# Variants of a minibinder against a Brevibacillus esterase

The target is pimeloyl-[acyl-carrier protein] methyl ester esterase from Brevibacillus.

Target sequence: MRTNETILWVPGWGMPSFIWDNWQQSLPEYHHVSVDFSQSDSPSAFYQKVEEAYFENQRKRSTPVSVVGWSLGGMLAQHLATTFPVQSLVLINTTARFVRHQTENQLGWPATSLVRMKRLVRKNRHEVLERFYQSMFPSSEKRLALEKSPILLQQCNWTEEALVAGLEILLSADCRPLLADIHCPCLLFHSLHDPVIPYAAGLELAESLPNATTLSPDYQGHYPFVADSSYLSNEIRRFLRAK

Starting binder sequence: SAKQKAVELVEFAIKHLEEYGKTKDEVNLKLVAFGLKMLYRYYLHAIKNKEFKKLVKKLVKIAKSMKKFKKYIEKNYEKVLNDLKKYLEELKNQ

This is the structural model for those sequences.
């Protein structure tokens, strides 16, 4: 049975637009809107892209909007949900604050690592993307890394400007002061062995949200798309229907 | 075009302000604020009328607090609605 509800999909850094395809096909009862940052050449353009997608849905359909945000996209989804009516929020392997001071290095990256990565995008986009895609997978997912990293690398159409802008958001965004204002139901997935965003940051996020539920995912690293599995899409459906 | 986007955002704000008047469902006030904030942030330059710009800036400032925005809209409902409709027509014709 088809609903009139919309899911807005907000991806992680450097992700091609097809990344959601299988999940969206498994949720055919919803209207799907995927955000594409590949040509967004400033931090402001990223925020605008998300807000424009939300606005166009509200203008054309006037339907409830739930948001699925992964990694960088999860931070942008948190920001959207603080100021605009979002029916439900699904947060996948994300954080409220990507960079952390050295005294909190178990919760995030040093800012200097992102500054270096930003500079290297300008020098060697290919190598930076290759290293990032491989870094998403813990050692327990070595086969998956060998399979998926080359595909992501070949298919990434983000401009250098978009890649740099996304890293600037990761450097500067701090959603922690905003979390108390996210009143909608939130569902969080965070894998135990995420090499990009520490599991502890996911726990901190869940504890800070007024209305959060956490579920154990069926993947181990930063990349949540498990071949031949409908687990996450089924849990998302169950969560969205419980309203 | 920037002008066309600005028109759409003003129409959106008017639509949801009218829905608030009918239903008192506060989600519509949040949507009015959302449309005005987008207009302010991304398309203010498309508005040539200085008084309309001033109204948008004023409403966005008040909407930093939804509690204050609700109070202001309830006190000034007819004036805000009529002003937005007037300025919408001017924007379409500029």
């Amino acid at each position: 049975m088809r609903t009139n509800e919309t899911i807005l999909w907000v991806p992680g850094w450097g992700m091609p637009s097809f990344i959601w395809d299988n999940w969206q096909q498994s949720l055919p009862e919803y209207h799907h809107v995927s955000v594409d940052f590949s040509q967004s050449d400033s931090p402001s353009a990223f925020y605008q892209k998300v807000e424009e997608a939300y606005f166009e849905n509200q203008r054309k359909r006037s339907t409830p909007v739930s948001v699925v945000g992964w990694s960088l996209g999860g931070m942008l989804a948190q920001h959207l949900a603080t100021t605009f009516p979002v029916q439900s929020l699904v947060l996948i392997n994300t954080t409220a604050r990507f960079v952390r001071h050295q005294t909190e290095n178990q919760l995030g990256w040093p800012a200097t690592s992102l500054v270096r990565m930003k500079r290297l995008v300008r020098k060697n986009r290919h190598e930076v993307l290759e290293r990032f895609y491989q870094s998403m997978f813990p050692s327990s997912e070595k086969r998956l890394a060998l399979e998926k990293s080359p595909i992501l690398l070949q298919q990434c159409n983000w401009t250098e400007e978009a890649l740099v802008a996304g890293l600037e958001i990761l450097l500067s965004a701090d959603c922690r002061p905003l979390l108390a204002d996210i009143h909608c139901p939130c569902l969080l997935f965070h894998s135990l062995h995420d090499p990009v965003i520490p599991y502890a940051a996911g726990l901190e996020l869940a504890e800070s949200l007024p209305n959060a539920t956490t579920l154990s995912p069926d993947y181990q690293g930063h990349y949540p798309f498990v071949a031949d599995s409908s687990y996450l899409s089924n849990e998302i459906r169950r969560f969205l229907r419980a309203k | 075009s920037a002008k066309q986007k600005a028109v759409e955002l003003v129409e959106f704000a008017i639509k949801h302000l009218e829905e608030y008047g009918k239903t008192k469902d506060e989600v519509n006030l949040k949507l009015v604020a959302f449309g005005l904030k987008m207009l302010y942030r991304y398309y203010l330059h498309a508005i040539k009328n200085k008084e309309f710009k001033k109204l948008v800036k004023k409403l966005v400032k008040i909407a930093k607090s939804m509690k204050k925005f609700k109070k202001y809209i309830e006190k000034n409902y007819e004036k805000v609605l009529n002003d937005l409709k007037k300025y919408l027509e001017e924007l379409k014709n500029q």

None of these binders has been made or assayed, so every structure and every effect on binding is a prediction.

## The target-facing side of helix 2

The first candidate combines F34H and M38N in the binder's second helix, and the pair is predicted to be severely damaging. In the starting design, Phe34 lies against target Glu51, Tyr54, Phe55 and Phe84, while Met38, a turn along, covers target Glu51, Glu52 and Phe55. With both made polar, the binder has no reliable placement. Burying polar groups against aromatic rings is probably costly, though neither mutation can be blamed individually. The starting design remains the baseline.

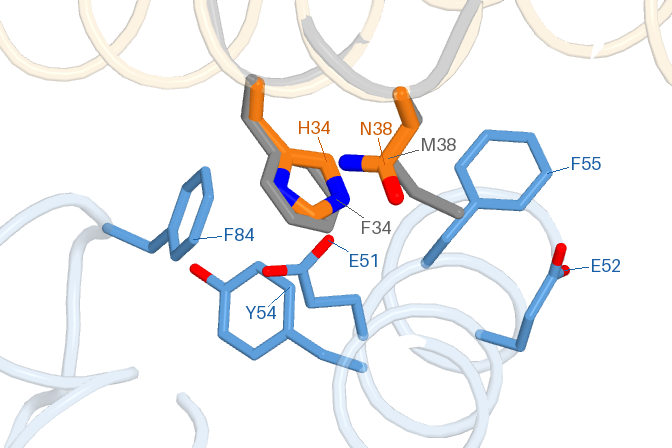
F34H and M38N are overlaid on the earlier design's pose, with old side chains in gray, new ones in orange, and target Glu51, Glu52, Tyr54, Phe55 and Phe84 in blue. Each close-up shows one of several predicted models, with close polar atoms joined by dashes; the description keeps to bonds found in a majority of the models.

G35A, in the same helix, is predicted to be advantageous. Neither glycine nor alanine keeps up a contact with the target here, so the interface offers no direct explanation. Alanine favors a helical backbone much more than glycine does, and it may steady the segment that presents the contacting side chains. The mutation joins the baseline.

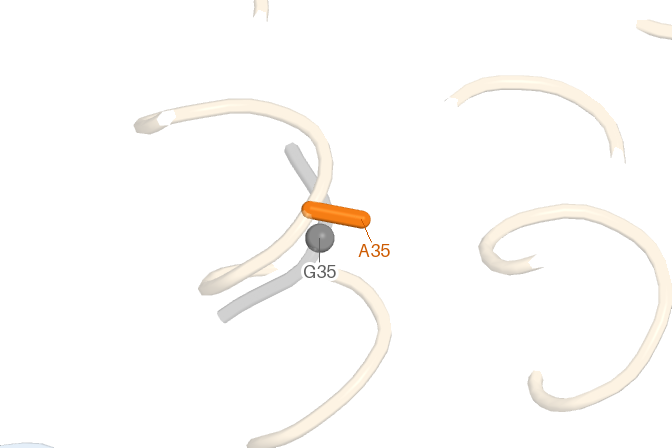
G35A is shown with no target residue near enough to draw.

Next comes K30E, earlier in helix 2, which is predicted to be damaging. Lys30 has no persistent partner in this baseline. The glutamate reaches target Pro85, but binder Val27 loses its own contact with that proline. A carboxylate may be a poor neighbor for the nonpolar ring, or for a site already rich in acidic residues. Lys30 stays.

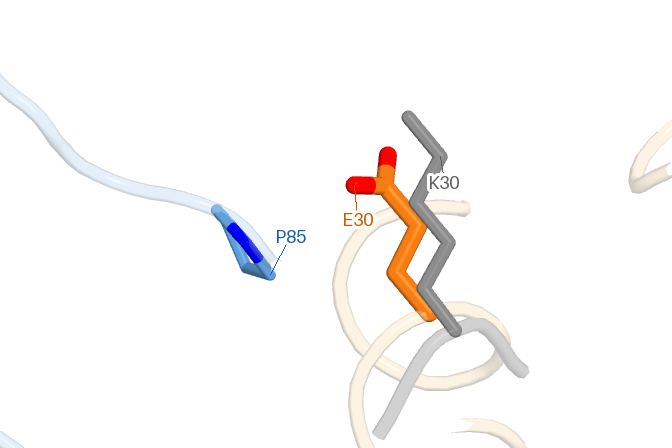
K30E appears beside target Pro85.

## Helix 1 and the polar end of helix 2

For L9F, in the binder's first helix, the predicted effect is severely damaging. Leu9 rests against target Phe55, and with phenylalanine in its place the complex cannot be modelled with confidence. Both side chains are hydrophobic, so shape is the likelier problem: a larger, rigid ring may not fit where the leucine does. The baseline keeps Leu9.

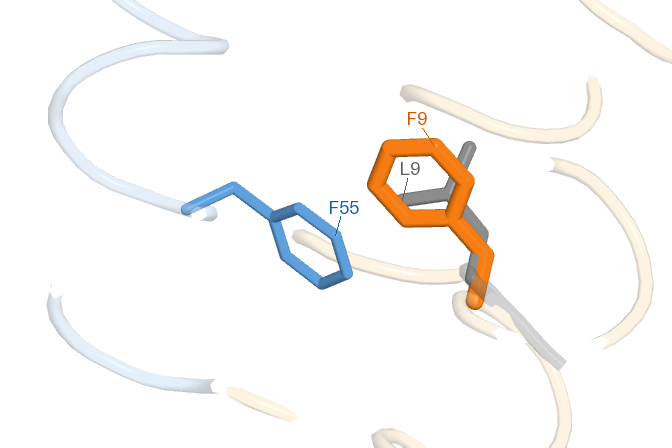
L9F is drawn with target Phe55.

A candidate carrying V7I in helix 1 and Y42H in helix 2 is also predicted to be highly damaging. Val7 has no lasting contact with the target, whereas Tyr42 lies on target Gln48 and hydrogen-bonds to target Glu51. The variant has no dependable binding position. Histidine is shorter and may be unable to make both interactions, which makes Y42H the more natural suspect, although V7I could disturb the binder's own packing. Neither is kept.

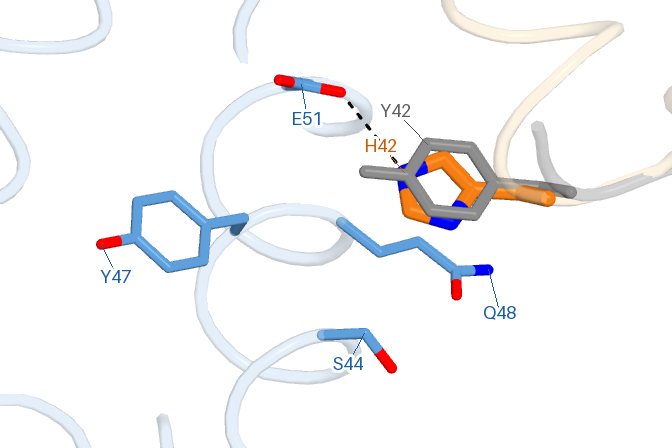
Y42H is shown among target Ser44, Tyr47, Gln48 and Glu51.

Together, E8H in helix 1 and R41Y in helix 2 are predicted to be severely damaging. Binder Glu8 sits against target Phe55 and Arg59, near the like charge of target Glu56, and binder Arg41 forms a salt bridge with target Glu51. After the mutations, the docking becomes uncertain. Any relief from repulsion near Glu56 is plausibly outweighed by losing the charges that complement Arg59 and Glu51, but the two effects cannot be separated. The baseline is unchanged.

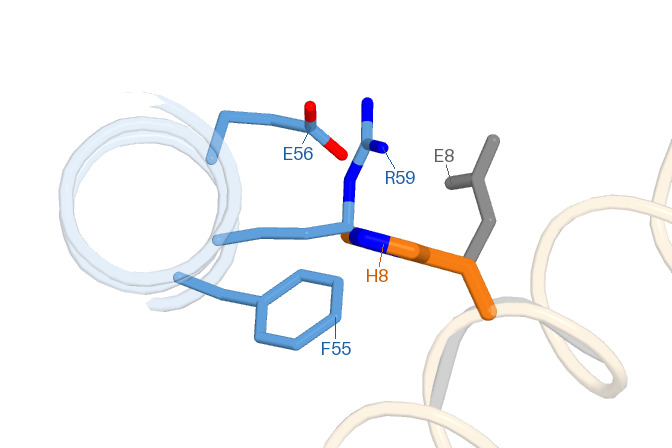
E8H is superimposed on the earlier design's pose, next to target Phe55, Glu56 and Arg59.

## The loop leading into helix 2

K24G, in the loop between the first two helices, comes with E26I near the start of helix 2. This candidate is predicted to be advantageous. Neither position engages the target consistently, before or after, so contacts do not account for the gain. Glycine may ease the turn, and isoleucine may improve local packing or help by removing a negative charge from a binder facing an acidic surface. Both mutations are carried forward alongside G35A, with the credit belonging to the pair.

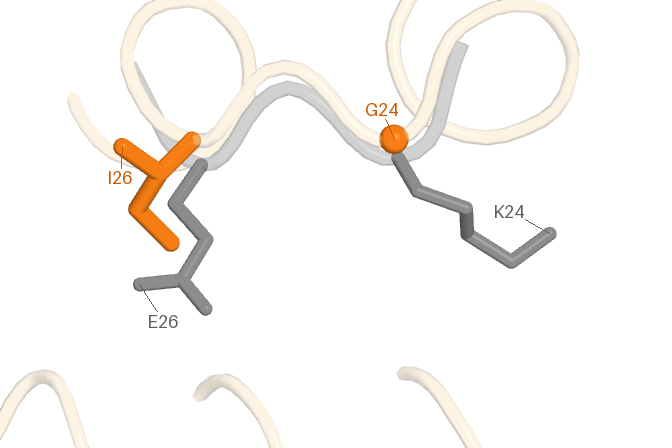
K24G and E26I are shown with no target residue within drawing range.

## Along the target helix from Gln48 to Arg59

Pairing F12L in helix 1 with Y42R in helix 2 is predicted to be highly damaging. Binder Phe12 spreads over target Phe55, Gln58 and Arg59. Binder Tyr42 lies against target Gln48 and Glu51, hydrogen-bonding to the backbone of the former as well as to the glutamate. No convincing complex emerges once both rings are gone. Leucine offers less surface, and arginine, despite a charge that could suit Glu51, may not reproduce the tyrosine's fit. Either could be responsible, and both are dropped.

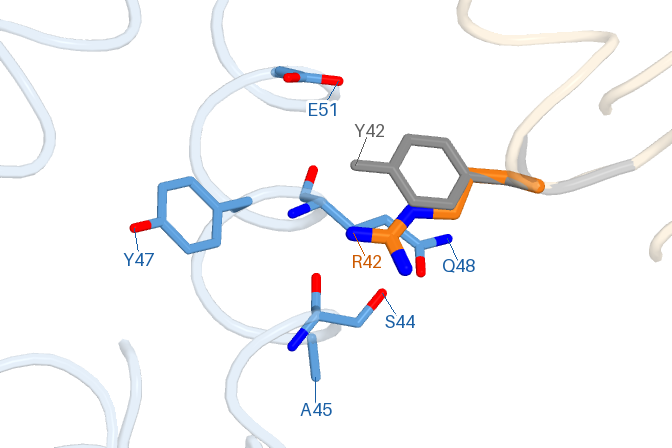
Y42R is laid over the earlier design's pose, with target Ser44, Ala45, Tyr47, Gln48 and Glu51.

The candidate with M38L in helix 2 and L55F in helix 3 is predicted to be damaging. Leu38 keeps the methionine's contacts with target Glu51 and Phe55 but no longer reaches target Glu52, suggesting that a long, flexible chain follows this surface better than a branched one. The binder's own residue 55 has no regular target contact as either leucine or phenylalanine, though it could affect the fold. Neither mutation enters the baseline.

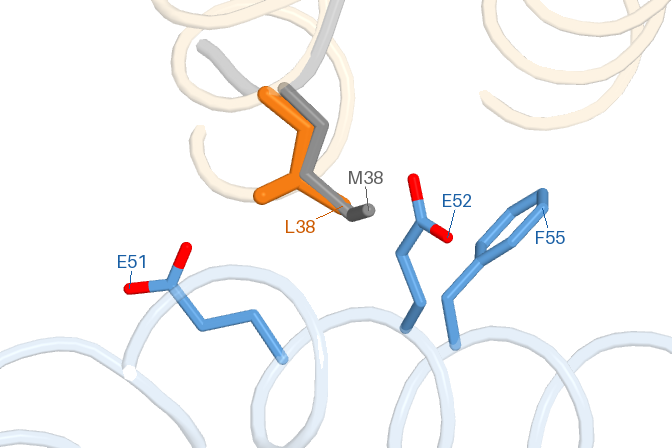
M38L is drawn against target Glu51, Glu52 and Phe55.

## The rim near target Pro85 and Ser62

K30F is predicted to be tolerated, leaving the design about level with the baseline. In the current model, binder Lys30 leans on target Pro85, and phenylalanine does the same. The proline presumably needs only some nonpolar surface, which either the lysine's methylene groups or a ring can supply. With nothing gained, the baseline retains lysine.

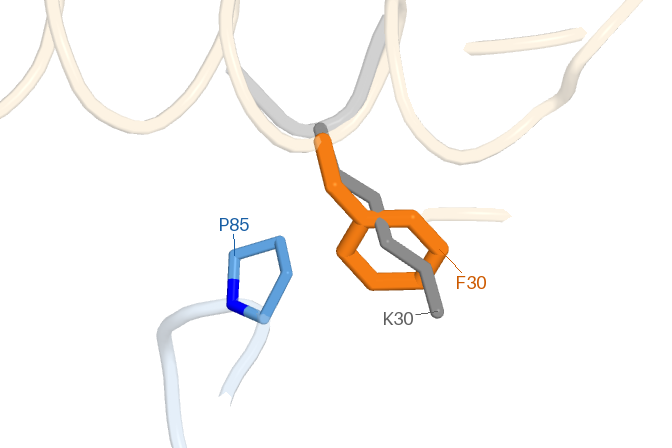
K30F is shown next to target Pro85.

Combining K15R in helix 1 with K30M is likewise predicted to be tolerated, with no appreciable change. Met30 preserves the contact with target Pro85. Binder Lys15 hydrogen-bonds to target Ser62, while the arginine gives that up and only grazes target Arg59. Unless the two mutations offset each other, that hydrogen bond seems to contribute little, as is common for polar contacts exposed to water. The candidate is not adopted.

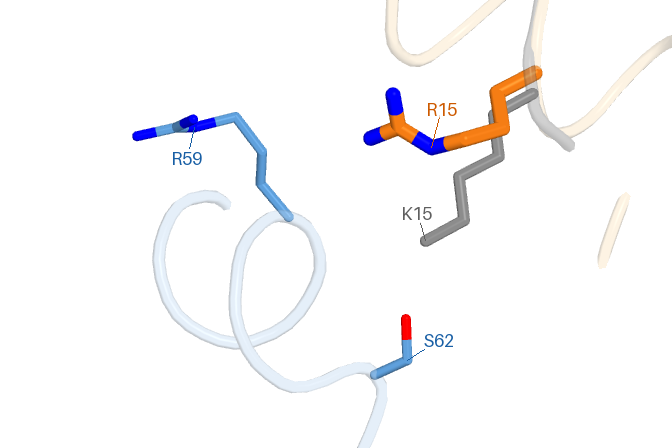
K15R appears with target Arg59 and Ser62.

## The aromatic patch of target Tyr54, Phe55 and Phe84

F34H returns, now with Y42F, and the combination is predicted to be severely damaging. The binder can no longer be positioned with any assurance. Histidine puts a polar ring where Phe34 meets target Glu51 and the aromatic patch, and Phe42 lacks the hydroxyl that lets a tyrosine side chain hydrogen-bond near target Gln48 and Glu51. Both candidates containing His34 fare badly, but each carries a second mutation, so its own share is unresolved. The baseline stands.

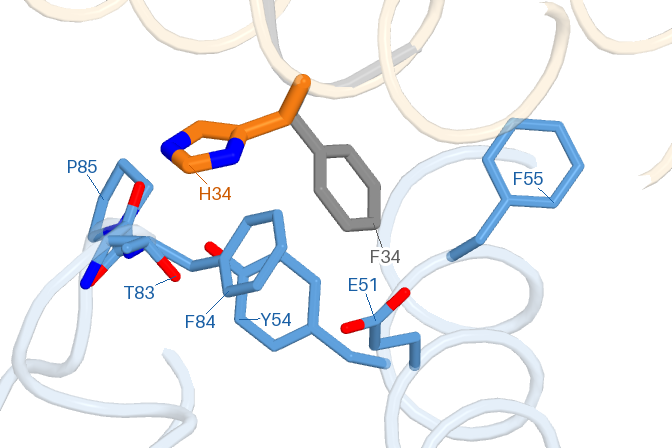
F34H is placed on the earlier design's pose, among target Glu51, Tyr54, Phe55, Thr83, Phe84 and Pro85.

On its own, F12Y is predicted to be highly damaging. It adds only a hydroxyl to the helix 1 ring that covers target Phe55, Gln58 and Arg59, yet the modelled complex becomes unreliable. The tip of the ring may have no room for an oxygen, or no partner to compensate for stripping its water. Phe12 is retained.

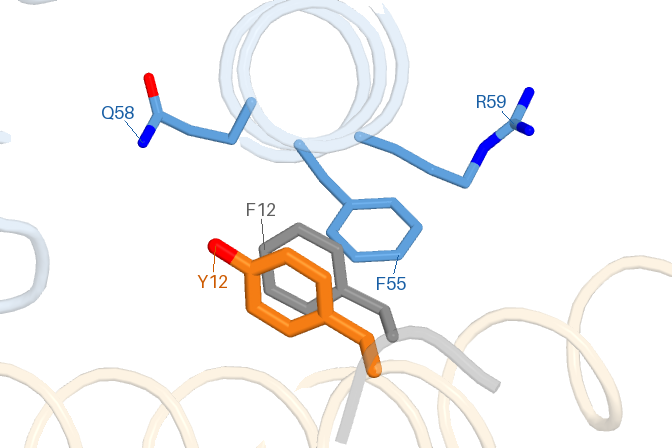
F12Y is shown with target Phe55, Gln58 and Arg59.

The same substitution in helix 2, F34Y, is predicted to be severely damaging too. Phe34 fits against target Glu51, Tyr54, Phe55 and Phe84, whereas the tyrosine variant gives no trustworthy arrangement to inspect. A reasonable inference is that this spot is too crowded to accept a longer side chain with a polar end. The mutation is discarded.

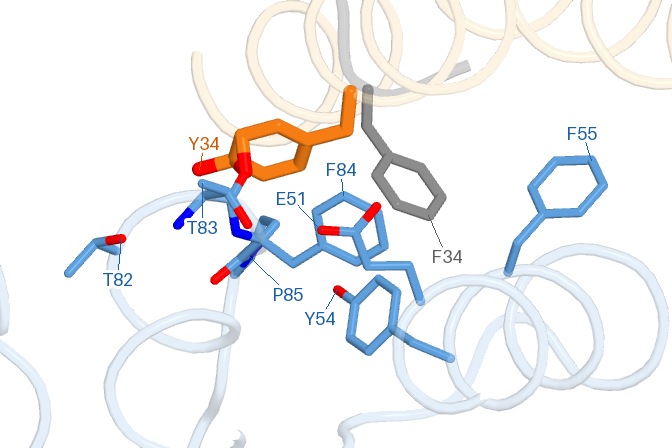
F34Y is drawn with target Glu51, Tyr54, Phe55 and the stretch from Thr82 to Pro85.

At the same position, F34G is predicted to be strongly advantageous. Gly34 gives up the ring's packing and merely brushes target Thr83 and Phe84, but its neighbors along helix 2 gain contacts. Binder Lys37 now rests on target Thr83, Met38 extends to target Phe84, and Arg41 hydrogen-bonds to target Thr83.

The phenylalanine, for all its contacts, may have been propping the helix away from this part of the target. That reading fits the result with the larger tyrosine and is compatible with both histidine candidates, which also keep a ring here. A side chain can touch a good deal of surface and still obstruct a better fit. F34G becomes part of the baseline.

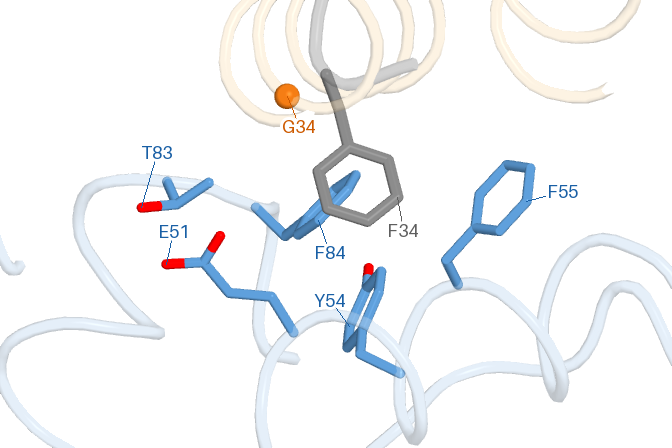
F34G is shown facing target Glu51, Tyr54, Phe55, Thr83 and Phe84.

Against this baseline, L9I in helix 1 with L31V in helix 2 is predicted to be damaging. Ile9 still meets target Phe55, as the leucine does. Leu31 spans target Tyr54 and Pro85, but the shorter valine reaches only the proline. Losing Tyr54 is the visible difference, although both new residues are also beta-branched and less comfortable in a helix, so either may contribute. Both leucines stay.

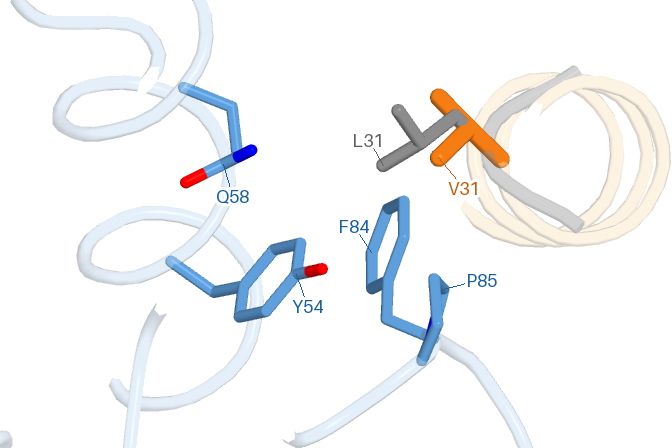
L31V appears with target Tyr54, Gln58, Phe84 and Pro85.

## Around target Glu51

R41P, in helix 2, is predicted to be damaging. Arg41 links two parts of the target, through a salt bridge to Glu51 and a hydrogen bond to Thr83, and proline maintains no contact with either. Proline also lacks the backbone amide hydrogen that a helix relies on, so local distortion may add to the loss. The baseline keeps its arginine.

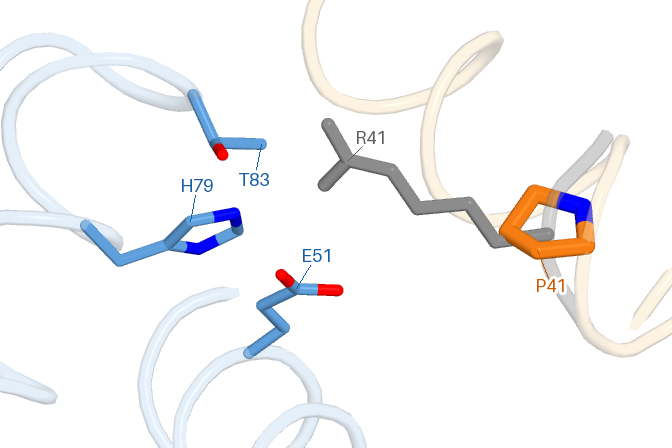
R41P is drawn with target Glu51, His79 and Thr83.

For F12R in helix 1 together with M38K in helix 2, the predicted effect is severely damaging. Phe12 and Met38 both contact target Phe55, with the former also covering target Gln58 and Arg59 and the latter target Glu51, Glu52 and Phe84. The doubly substituted binder finds no well-defined position. Lysine might pair with the glutamates, but it would bring a charge against the aromatic rings, and Arg12 would lie near the like charge of target Arg59. Either could explain the result, and the candidate is set aside.

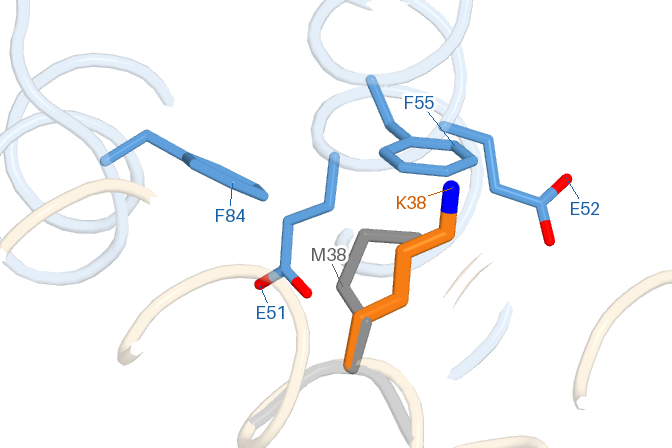
M38K is overlaid on the earlier design's pose, beside target Glu51, Glu52, Phe55 and Phe84.

## The interface as a whole

The best design of the series carries K24G, E26I, F34G and G35A. Together these are predicted to be strongly advantageous relative to the start, and the interface is modelled with confidence.

Final binder sequence: SAKQKAVELVEFAIKHLEEYGKTGDIVNLKLVAGALKMLYRYYLHAIKNKEFKKLVKKLVKIAKSMKKFKKYIEKNYEKVLNDLKKYLEELKNQ

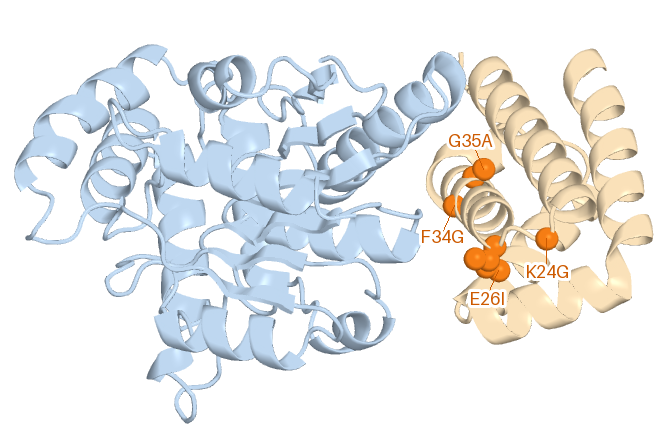
The whole final complex shows the target in pale blue and the binder in pale orange, with orange spheres marking the side chains that differ from the start.

The predictions favor a binder that covers the target's aromatic patch with closely fitted nonpolar side chains. Binder Leu9, Phe12 and Met38 gather around target Phe55, with Met38 also reaching target Phe84, while binder Leu31 spans target Tyr54 and Pro85. Of the residues tried at binder position 34, glycine does best, apparently by making room for helix 2 to engage target Thr83 and Phe84.

Polar partners surround that core. Binder Arg41 pairs with target Glu51 and Thr83, and Tyr42 with target Gln48 and Glu51, though Tyr42 is only ever changed alongside another residue. The final model also has salt bridges from binder Lys5 to target Glu56 and from binder Glu8 to target Arg59. Binder Lys37 hydrogen-bonds to the backbone of target Thr82, and binder Tyr43 to target Gln48 and Glu52. No candidate isolates the value of these additional contacts.

Binder position 30 is more permissive, accepting lysine, phenylalanine or methionine but disfavoring glutamate. Away from the contacts, the predictions favor Ala35 and the pairing of Gly24 with Ile26. They argue against rings at binder positions 9 and 34, even one added hydroxyl at 12, and proline at 41. On the less direct evidence of paired mutations, they also discourage shortening Leu31 or Met38, replacing Tyr42, and putting polar or charged side chains into the nonpolar core.